Scientist: The target is a type II bacterial toxin-antitoxin system ParE-like toxin domain-containing protein.

Target sequence: MSEEQNEKKIEVYQTRRFAKALDKLSEALQAIVEDEIDTIVANPTIGEQKRGDLSFLRVHKFQLNNRLTLLGYSWVEDKLELYLLSVGPHENFYQQQKQHRKADLTLIG

Starting antibody Fv, with heavy (HC) and light (LC) chains each numbered sequentially: VH: QVQLQQSGAELVRPGTSVKISCKASGYTFTDFTIGWVKQRPGHGLEWIGDIKAKNGNTNYNEKFKGKATLTADTSSSTAYMQLSSLTSEDSAVYFCATDGTTLYYWGQGTTLTVSS VL: DIQMTQSSSSFSVSLGDRTTITCKASEDVGRGLAWFQQKPGNAPRLLISGTKYKQTGVPSRFSGSGSGKDYTLSITSLQTEDVATYYCQQHKKIPPTFGGGTKLEIK

Folding the sequences together gives this model.
Amino acid sequence: MSEEQNEKKIEVYQTRRFAKALDKLSEALQAIVEDEIDTIVANPTIGEQKRGDLSFLRVHKFQLNNRLTLLGYSWVEDKLELYLLSVGPHENFYQQQKQHRKADLTLIG
Amino acid sequence: QVQLQQSGAELVRPGTSVKISCKASGYTFTDFTIGWVKQRPGHGLEWIGDIKAKNGNTNYNEKFKGKATLTADTSSSTAYMQLSSLTSEDSAVYFCATDGTTLYYWGQGTTLTVSS
Amino acid sequence: DIQMTQSSSSFSVSLGDRTTITCKASEDVGRGLAWFQQKPGNAPRLLISGTKYKQTGVPSRFSGSGSGKDYTLSITSLQTEDVATYYCQQHKKIPPTFGGGTKLEIK
Repeated sequence: MSEEQNEKKIEVYQTRRFAKALDKLSEALQAIVEDEIDTIVANPTIGEQKRGDLSFLRVHKFQLNNRLTLLGYSWVEDKLELYLLSVGPHENFYQQQKQHRKADLTLIG
Repeated sequence: QVQLQQSGAELVRPGTSVKISCKASGYTFTDFTIGWVKQRPGHGLEWIGDIKAKNGNTNYNEKFKGKATLTADTSSSTAYMQLSSLTSEDSAVYFCATDGTTLYYWGQGTTLTVSS
Repeated sequence: DIQMTQSSSSFSVSLGDRTTITCKASEDVGRGLAWFQQKPGNAPRLLISGTKYKQTGVPSRFSGSGSGKDYTLSITSLQTEDVATYYCQQHKKIPPTFGGGTKLEIK
């Protein structure tokens, strides 16, 4: 009975730049971002998967302080690993992810 | 790769001053806040203060005001902590770490021995 | 200053066992809780910040939880490389403050 409903355990990791971005937010705004993280953990494919040299990246969009905010993450389905990479406004978001591509790929494996 | 390299061990007499260095590499120095932590056996870890590399602004733990002075040199990507009026209570291992209050990367530590 | 209390200074654990380390704050630190691992002769290593978010490279057997004043670090299936001293730290208010540490030893 309960054995057949074993939870898949998703491992959630964060990069330093994600942790730093989250720490700059007020406690109330951190709570909103953490709710969005919970949404991603419940459905890791919810973020739009990007193409080309950013194909490792999924982006989840939400409102934070009345601003469109993007959460960049990677979902490694065969390992059940979710990597929180970045969170911030839309301006220059994808250019910044390209700048971190090599480091992020090394972390994700 | 972020690395913090600290100056070597110091053996000094009471009543003197010492300056410990923390050279950063592998990241943009001016983007970070350099924190300092004291560790003594039986006293755990104590945050001393931090300095924003960009503008030199500091925060100090009240306990260390007057004891520690934090500076940074952006041209050499090096943060410094000067400890003044040394006593045996200042004998400890001192670490530098990024970023201020959330200490993601740490230096290797500098052992200070204050002995007569 | 916010006082951080780790009620056990050390305890012995068998390899492969689950271990929990507790940390109590003198006031609500919310999400502002970190865990560090330190082995003799080394600097502390950040394992977890924001109470539950692991740094990359931290083994899956580590997890953090808690809220308010009460926090835990869990290590499932203890390994030999996990023998170390573990510190909690609040990073909500300046000055950030550390617990006294909990040393894990092997039986």

Colleague: The structures and binding effects here may be plausible, but all are computed, not measured.

Scientist: What happens with HC Tyr104Trp and LC Arg31Gly/Tyr53Met?

Colleague: They are predicted to diminish binding greatly, leaving no reliable pose. In the starting design, HC Tyr104 rests against target Arg16, LC Arg31 forms a salt bridge with target Glu34, and LC Tyr53 lies against target Gln14, Glu34, Ile37 and Leu84. Losing the charge or altering either ring could be responsible.

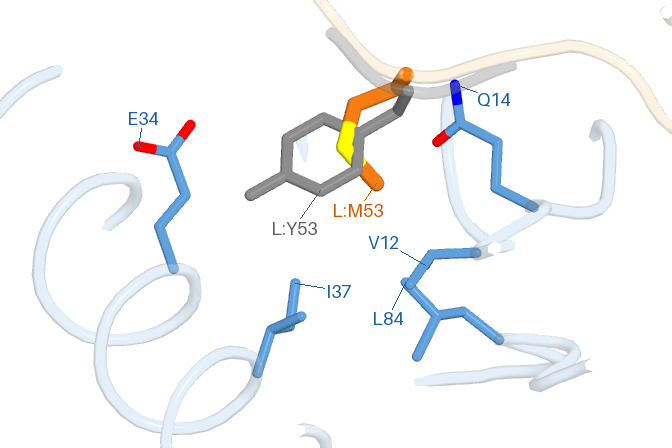
LC Tyr53Met, with the old side chain gray, the new one orange, and target Gln14, Glu34, Ile37 and Leu84 blue. Here and below, any dashes link polar atoms that lie close in one sampled model; the discussion ignores those that don't recur across predictions.

Scientist: And HC Phe32Gln/Tyr105Asn with LC Ile94Thr?

Colleague: This candidate comes out ahead in the prediction and becomes the running best. Both HC rings lay against target Arg16. Gln32 gives up that contact, while Asn105 keeps it and adds a hydrogen bond, as suits an amide beside arginine. LC position 94 makes no lasting contact either way. The new bond may help, but no mutation is tested separately.

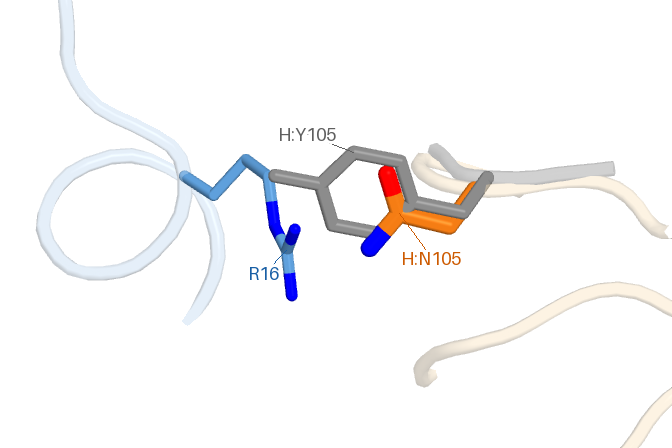
HC Tyr105Asn beside target Arg16.

Scientist: What about HC Tyr104Ser with LC Ser49Tyr/Tyr53Val?

Colleague: That is a large predicted loss, with no dependable pose. In the running best, HC Tyr104 touches target Arg16 and Ala19 and hydrogen-bonds to Asp23, while LC Ser49, in the framework, bonds to target Gln14. Removing the original rings and adding bulk at LC 49 might each spoil the fit.

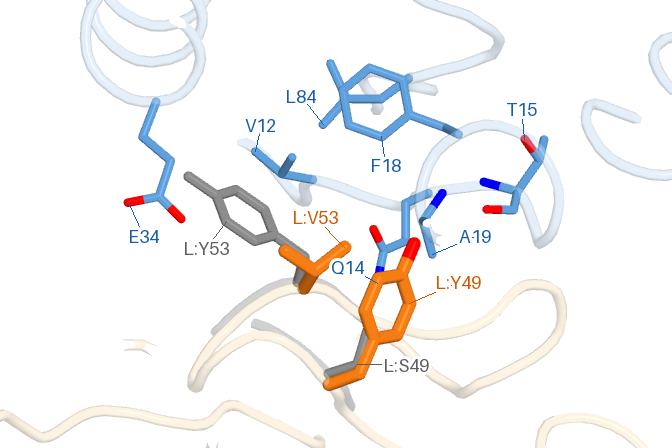
LC Ser49Tyr/Tyr53Val laid onto the earlier pose, near target Gln14, Glu34 and Leu84.

Scientist: How does HC Tyr27Val/Tyr104Glu with LC Ser49Asn fare?

Colleague: It is predicted to bind far more weakly. HC Glu104 forms a salt bridge with target Arg16 but loses the Ala19 and Asp23 contacts. LC Asn49 only grazes target Gln14, and HC 27 stays clear of the target. The pose also shifts, bringing LC Asp28 near the like-charged target Glu27.

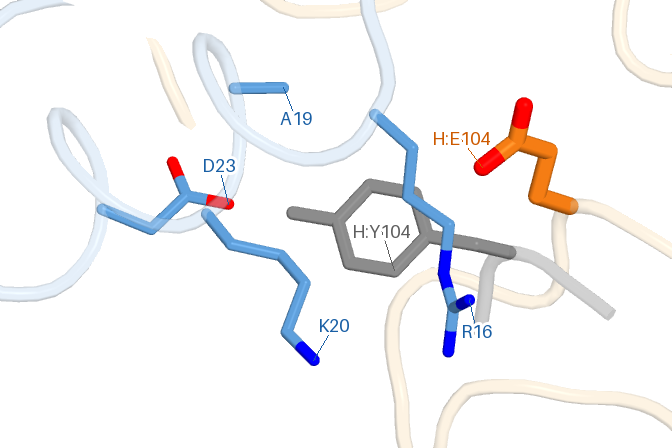
HC Tyr104Glu with target Arg16, Ala19, Lys20 and Asp23.

Scientist: What does HC Thr102Arg do alone?

Colleague: It is predicted to be harmful. This CDR-H3 threonine hydrogen-bonds to target Asp23, and arginine replaces that bond with packing and a salt bridge. Since that looks favorable, the contacts don't explain the result.

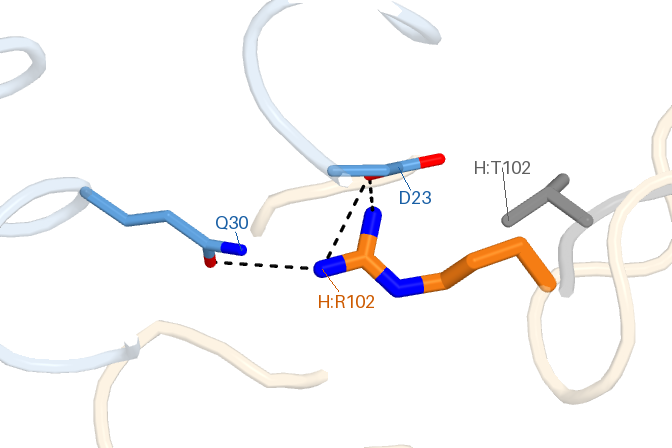
HC Thr102Arg near target Asp23 and Gln30.

Scientist: And HC Tyr27Arg/Tyr104Asp with LC Ser49Ala?

Colleague: The candidate falls far behind in the prediction. HC Asp104 pairs with target Arg16 but gives up Ala19 and Asp23, and HC Arg27 puts a positive charge near that same arginine. LC Ala49 has no hydroxyl for target Gln14, and LC Thr56 loses its backbone bond there. The salt bridge apparently cannot make up for all this.

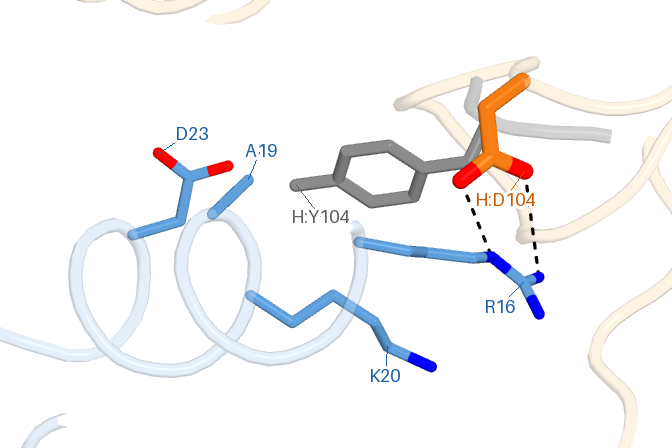
HC Tyr104Asp with target Arg16, Ala19, Lys20 and Asp23.

Scientist: What comes of HC Tyr27Asn/Asp31Tyr/Asn105Gln?

Colleague: A large predicted loss. Gln105 keeps the hydrogen bond and packing with target Arg16. In CDR-H1, position 27 still makes no lasting contact, and 31 loses only a faint one with target Lys20. HC Thr102 lets go of target Asp23, but these changes hardly explain so large a drop.

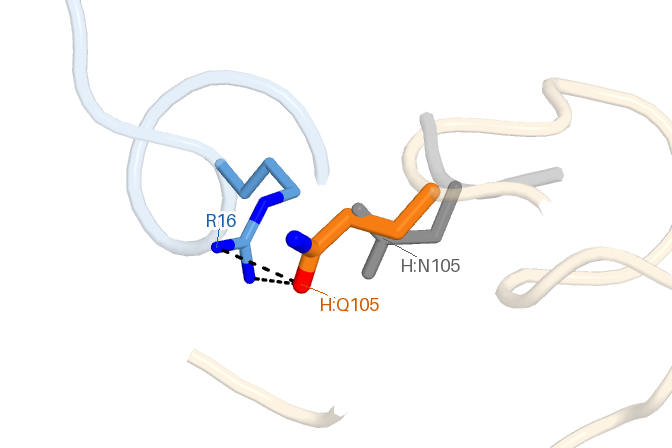
HC Asn105Gln beside target Arg16.

Scientist: What about HC Tyr104Arg by itself?

Colleague: It is predicted to diminish binding sharply, and no pose can be trusted. The ring and its bond to target Asp23 give way to a long, positive side chain. Repulsion from target Arg16 and nearby Lys20 is a plausible cause.

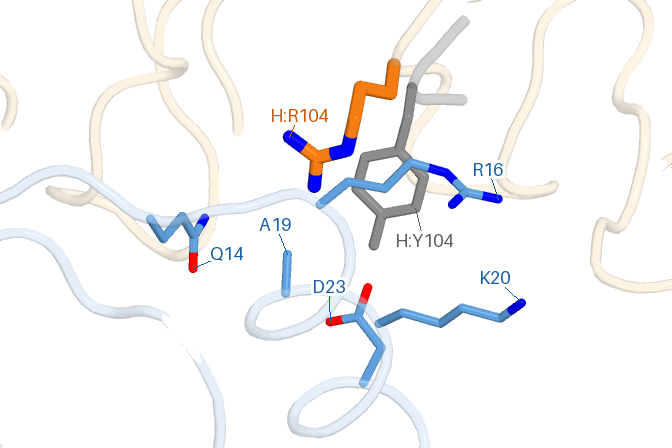
HC Tyr104Arg with target Arg16, Lys20 and Asp23.

Scientist: And LC Lys54Ile, in CDR-L2?

Colleague: It comes out behind in the prediction. Isoleucine keeps the packing on target Tyr13 and the backbone bond to Gln14, and adds one to Val12, but cannot form lysine's salt bridge with Glu11. LC Tyr53 and Ser60 also lose contacts along this target strand, and HC Tyr104 loses its hydrogen bond. New salt bridges from LC Arg31 to target Asp35 and Asp38 don't compensate, so the lysine's charge probably matters.

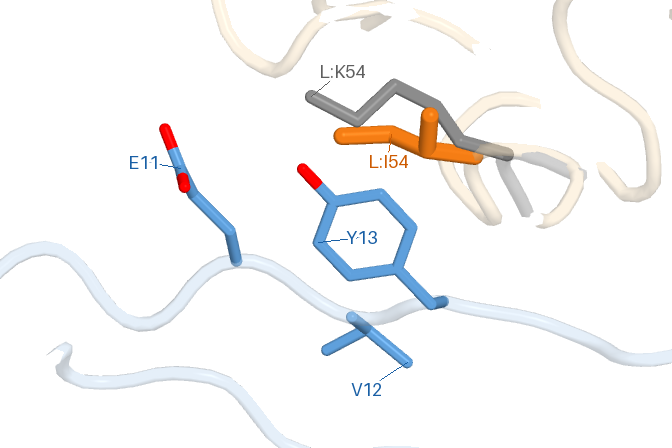
LC Lys54Ile beside target Glu11, Val12 and Tyr13.

Scientist: How about HC Asn105Asp with LC Lys54Tyr/His91Asn?

Colleague: That candidate is predicted to bind much more weakly. HC Asp105 trades its hydrogen bond and packing for a salt bridge with target Arg16, and LC 91 loses a faint contact with target Asp23. Like isoleucine, LC Tyr54 forfeits the bridge to target Glu11, while LC Tyr53 and Thr56 lose their bonds to target Gln14. A loosened hold on the strand may contribute.

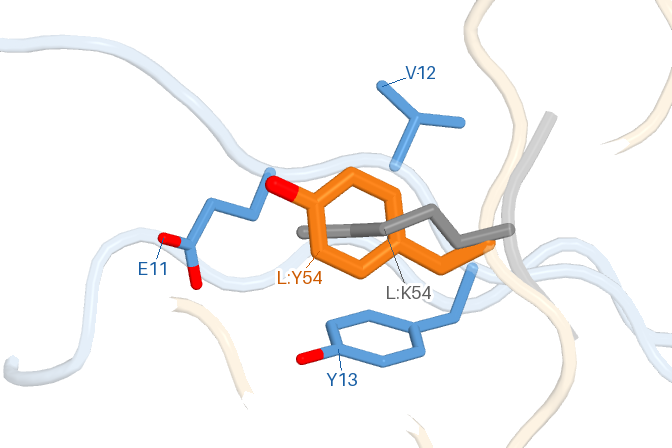
LC Lys54Tyr beside target Glu11, Val12 and Tyr13.

Scientist: What does LC Gly30Asn do in CDR-L1?

Colleague: It brings a predicted loss. Glycine only brushes target Glu27, whereas asparagine packs against it and forms a hydrogen bond. However, neighboring LC Arg31 stops packing on target Glu34. Perhaps the loop needs glycine's flexibility to position that arginine.

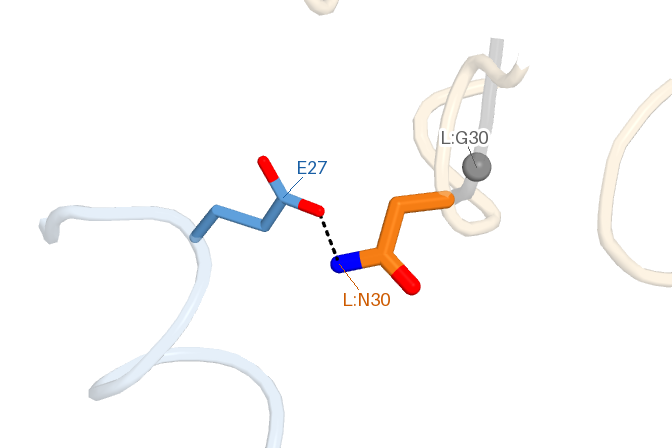
LC Gly30Asn beside target Glu27.

Scientist: And HC Tyr104His/Asn105Tyr with LC His91Tyr?

Colleague: Together they are predicted to be harmless, with no clear gain, so the running best stays. HC His104 keeps target Arg16 but drops Ala19 and Asp23, and HC Tyr105 touches Arg16 without a hydrogen bond. Meanwhile LC Tyr91 packs against and bonds to target Asp23, and HC Asp99 gains a salt bridge with Arg16. These exchanges may cancel.

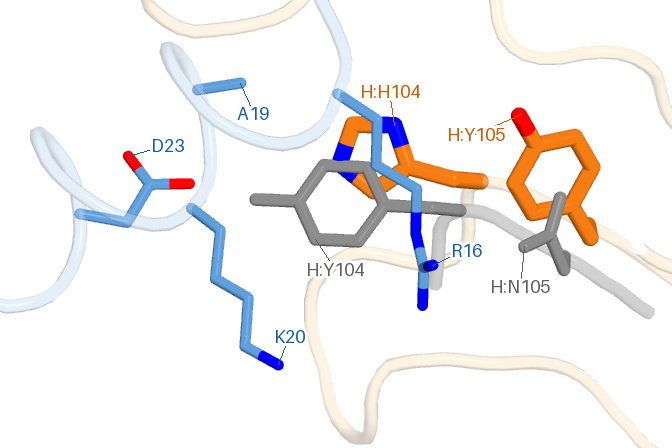
HC Tyr104His/Asn105Tyr with target Arg16, Ala19, Lys20 and Asp23.

Scientist: What about LC Lys92Asn, in CDR-L3?

Colleague: Predicted binding is about unchanged, and the mutation isn't kept. The salt bridge to target Glu27 disappears, HC Tyr104 gains a bond to the target Lys20 backbone, and LC Tyr53 leaves target Leu84. This bridge seems dispensable.

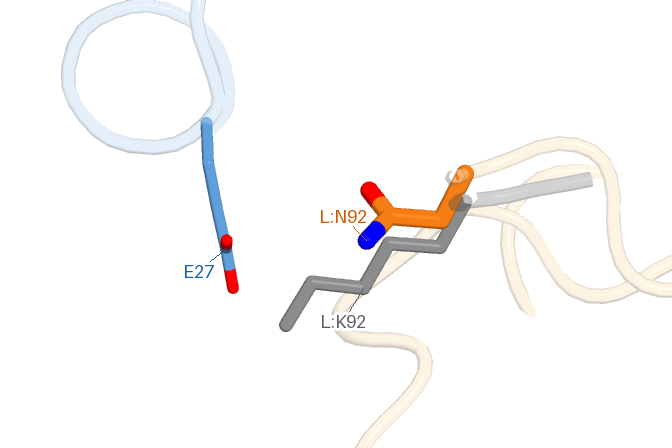
LC Lys92Asn near target Glu27.

Scientist: What happens with HC Tyr104His alone?

Colleague: It is predicted to boost binding, giving a new running best. Histidine stays against target Arg16 while giving up Ala19 and Asp23. HC Asp99 gains a salt bridge and HC Gln32 a hydrogen bond to Arg16, although HC Thr102, HC Asn105 and LC Tyr53 each lose contact. A compact ring may let the arginine settle among better partners. The result also suggests that HC Asn105Tyr and LC His91Tyr together offset this benefit earlier.

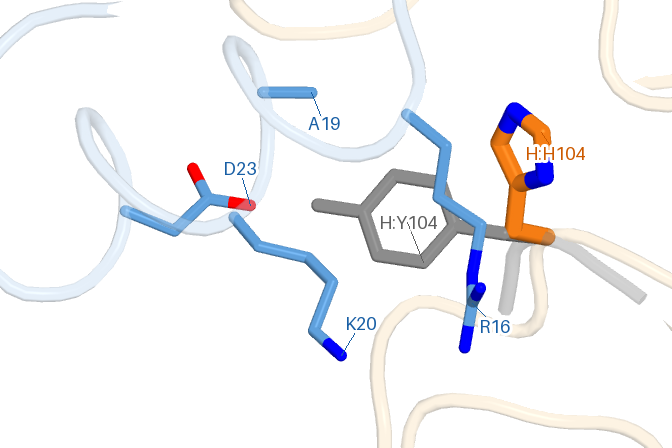
HC Tyr104His with target Arg16, Ala19, Lys20 and Asp23.

Scientist: And HC Tyr27Asn with LC Ser49Phe/Thr56Ala?

Colleague: They are predicted to be very harmful, and the pose becomes uncertain. In the running best, HC Tyr27 now touches target Arg16, LC Ser49 bonds to target Gln14, and LC Thr56 pairs with the Gln14 backbone and touches target Tyr83. Phenylalanine cannot make serine's bond, and the other mutations shrink contacting side chains, so any could contribute.

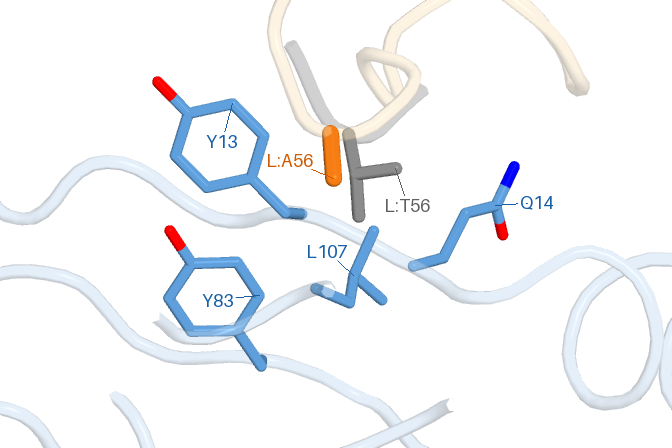
LC Thr56Ala with target Tyr13, Gln14, Tyr83 and Leu107.

Scientist: What does HC Leu103Glu do?

Colleague: It is predicted to be helpful and is carried forward. Leucine has no lasting target contact, and glutamate only just reaches target Arg16. Yet HC Thr101 gains hydrogen bonds to target Arg17 and His100, including backbone pairing with Arg17, while HC Gln32 and LC Thr56 each lose a bond. The benefit seems indirect, perhaps from the negative charge helping CDR-H3 settle against this positive patch.

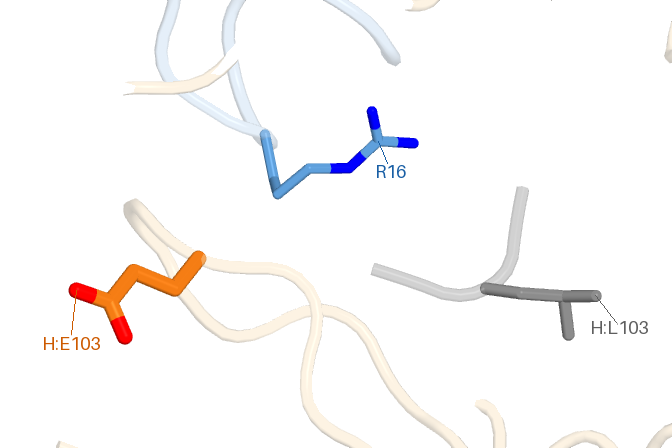
HC Leu103Glu near target Arg16, with the old binder laid onto the new pose.

Scientist: How about HC Asp99Phe/Gly100Val with LC Arg31Lys?

Colleague: A steep predicted loss, with no credible pose. HC Asp99 touches target Arg16 and Lys20 and forms a salt bridge with Arg16, which phenylalanine cannot do. Valine adds bulk where HC Gly100 skims that arginine. LC Lys31 keeps the charge but may not reproduce arginine's fit against target Gln30, Ala31 and Glu34. Their effects can't be separated.

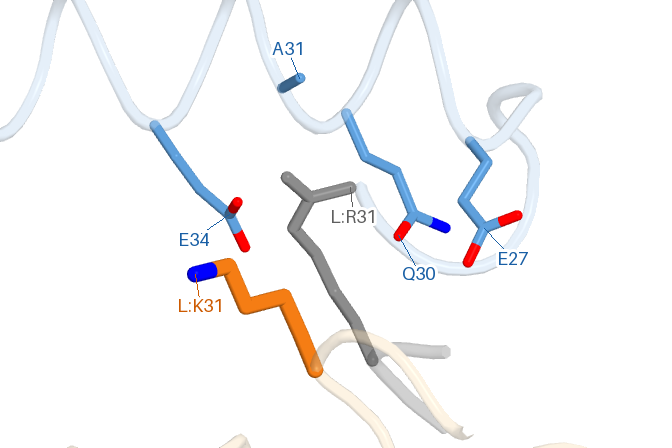
LC Arg31Lys with target Glu27, Gln30, Ala31 and Glu34.

Scientist: Which design is best overall?

Colleague: The one carrying HC Phe32Gln/Leu103Glu/Tyr104His/Tyr105Asn and LC Ile94Thr. It is predicted to bind far more tightly than the start, with a confidently modelled interface.

Final sequence: VH: QVQLQQSGAELVRPGTSVKISCKASGYTFTDQTIGWVKQRPGHGLEWIGDIKAKNGNTNYNEKFKGKATLTADTSSSTAYMQLSSLTSEDSAVYFCATDGTTEHNWGQGTTLTVSS VL: DIQMTQSSSSFSVSLGDRTTITCKASEDVGRGLAWFQQKPGNAPRLLISGTKYKQTGVPSRFSGSGSGKDYTLSITSLQTEDVATYYCQQHKKTPPTFGGGTKLEIK

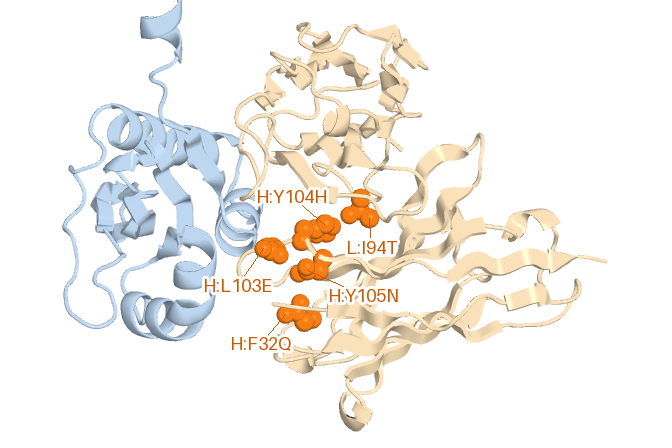
The final complex, with the target pale blue, the binder pale orange and side chains that differ from the start as orange spheres.

Scientist: So what does this target want from a binder?

Colleague: Around target Arg16, the predictions favor acidic HC Asp99 and Glu103 and a compact ring, histidine, at HC 104. Small, polar HC Thr101 and Thr102 pair with the backbone of target Arg17 and Arg16 in the final model.

Along the target strand from Glu11 to Gln14, they favor positive LC Lys54, aromatic Tyr53, and hydrogen bonds from Ser49 and Gln55, with Thr56 packed alongside. LC Arg31 supplies a positive partner for target Glu34. The evidence for LC 31, 49, 53 and 56 and HC 99 comes only from combined mutations, and LC Gln55 and HC Thr101 are never varied.

The predictions argue against arginine at HC 102 or 104, asparagine at LC 30, and removing the charge at LC 54. They also favor judging a mutation by the whole interface, since a new salt bridge or hydrogen bond often accompanies weaker predicted binding.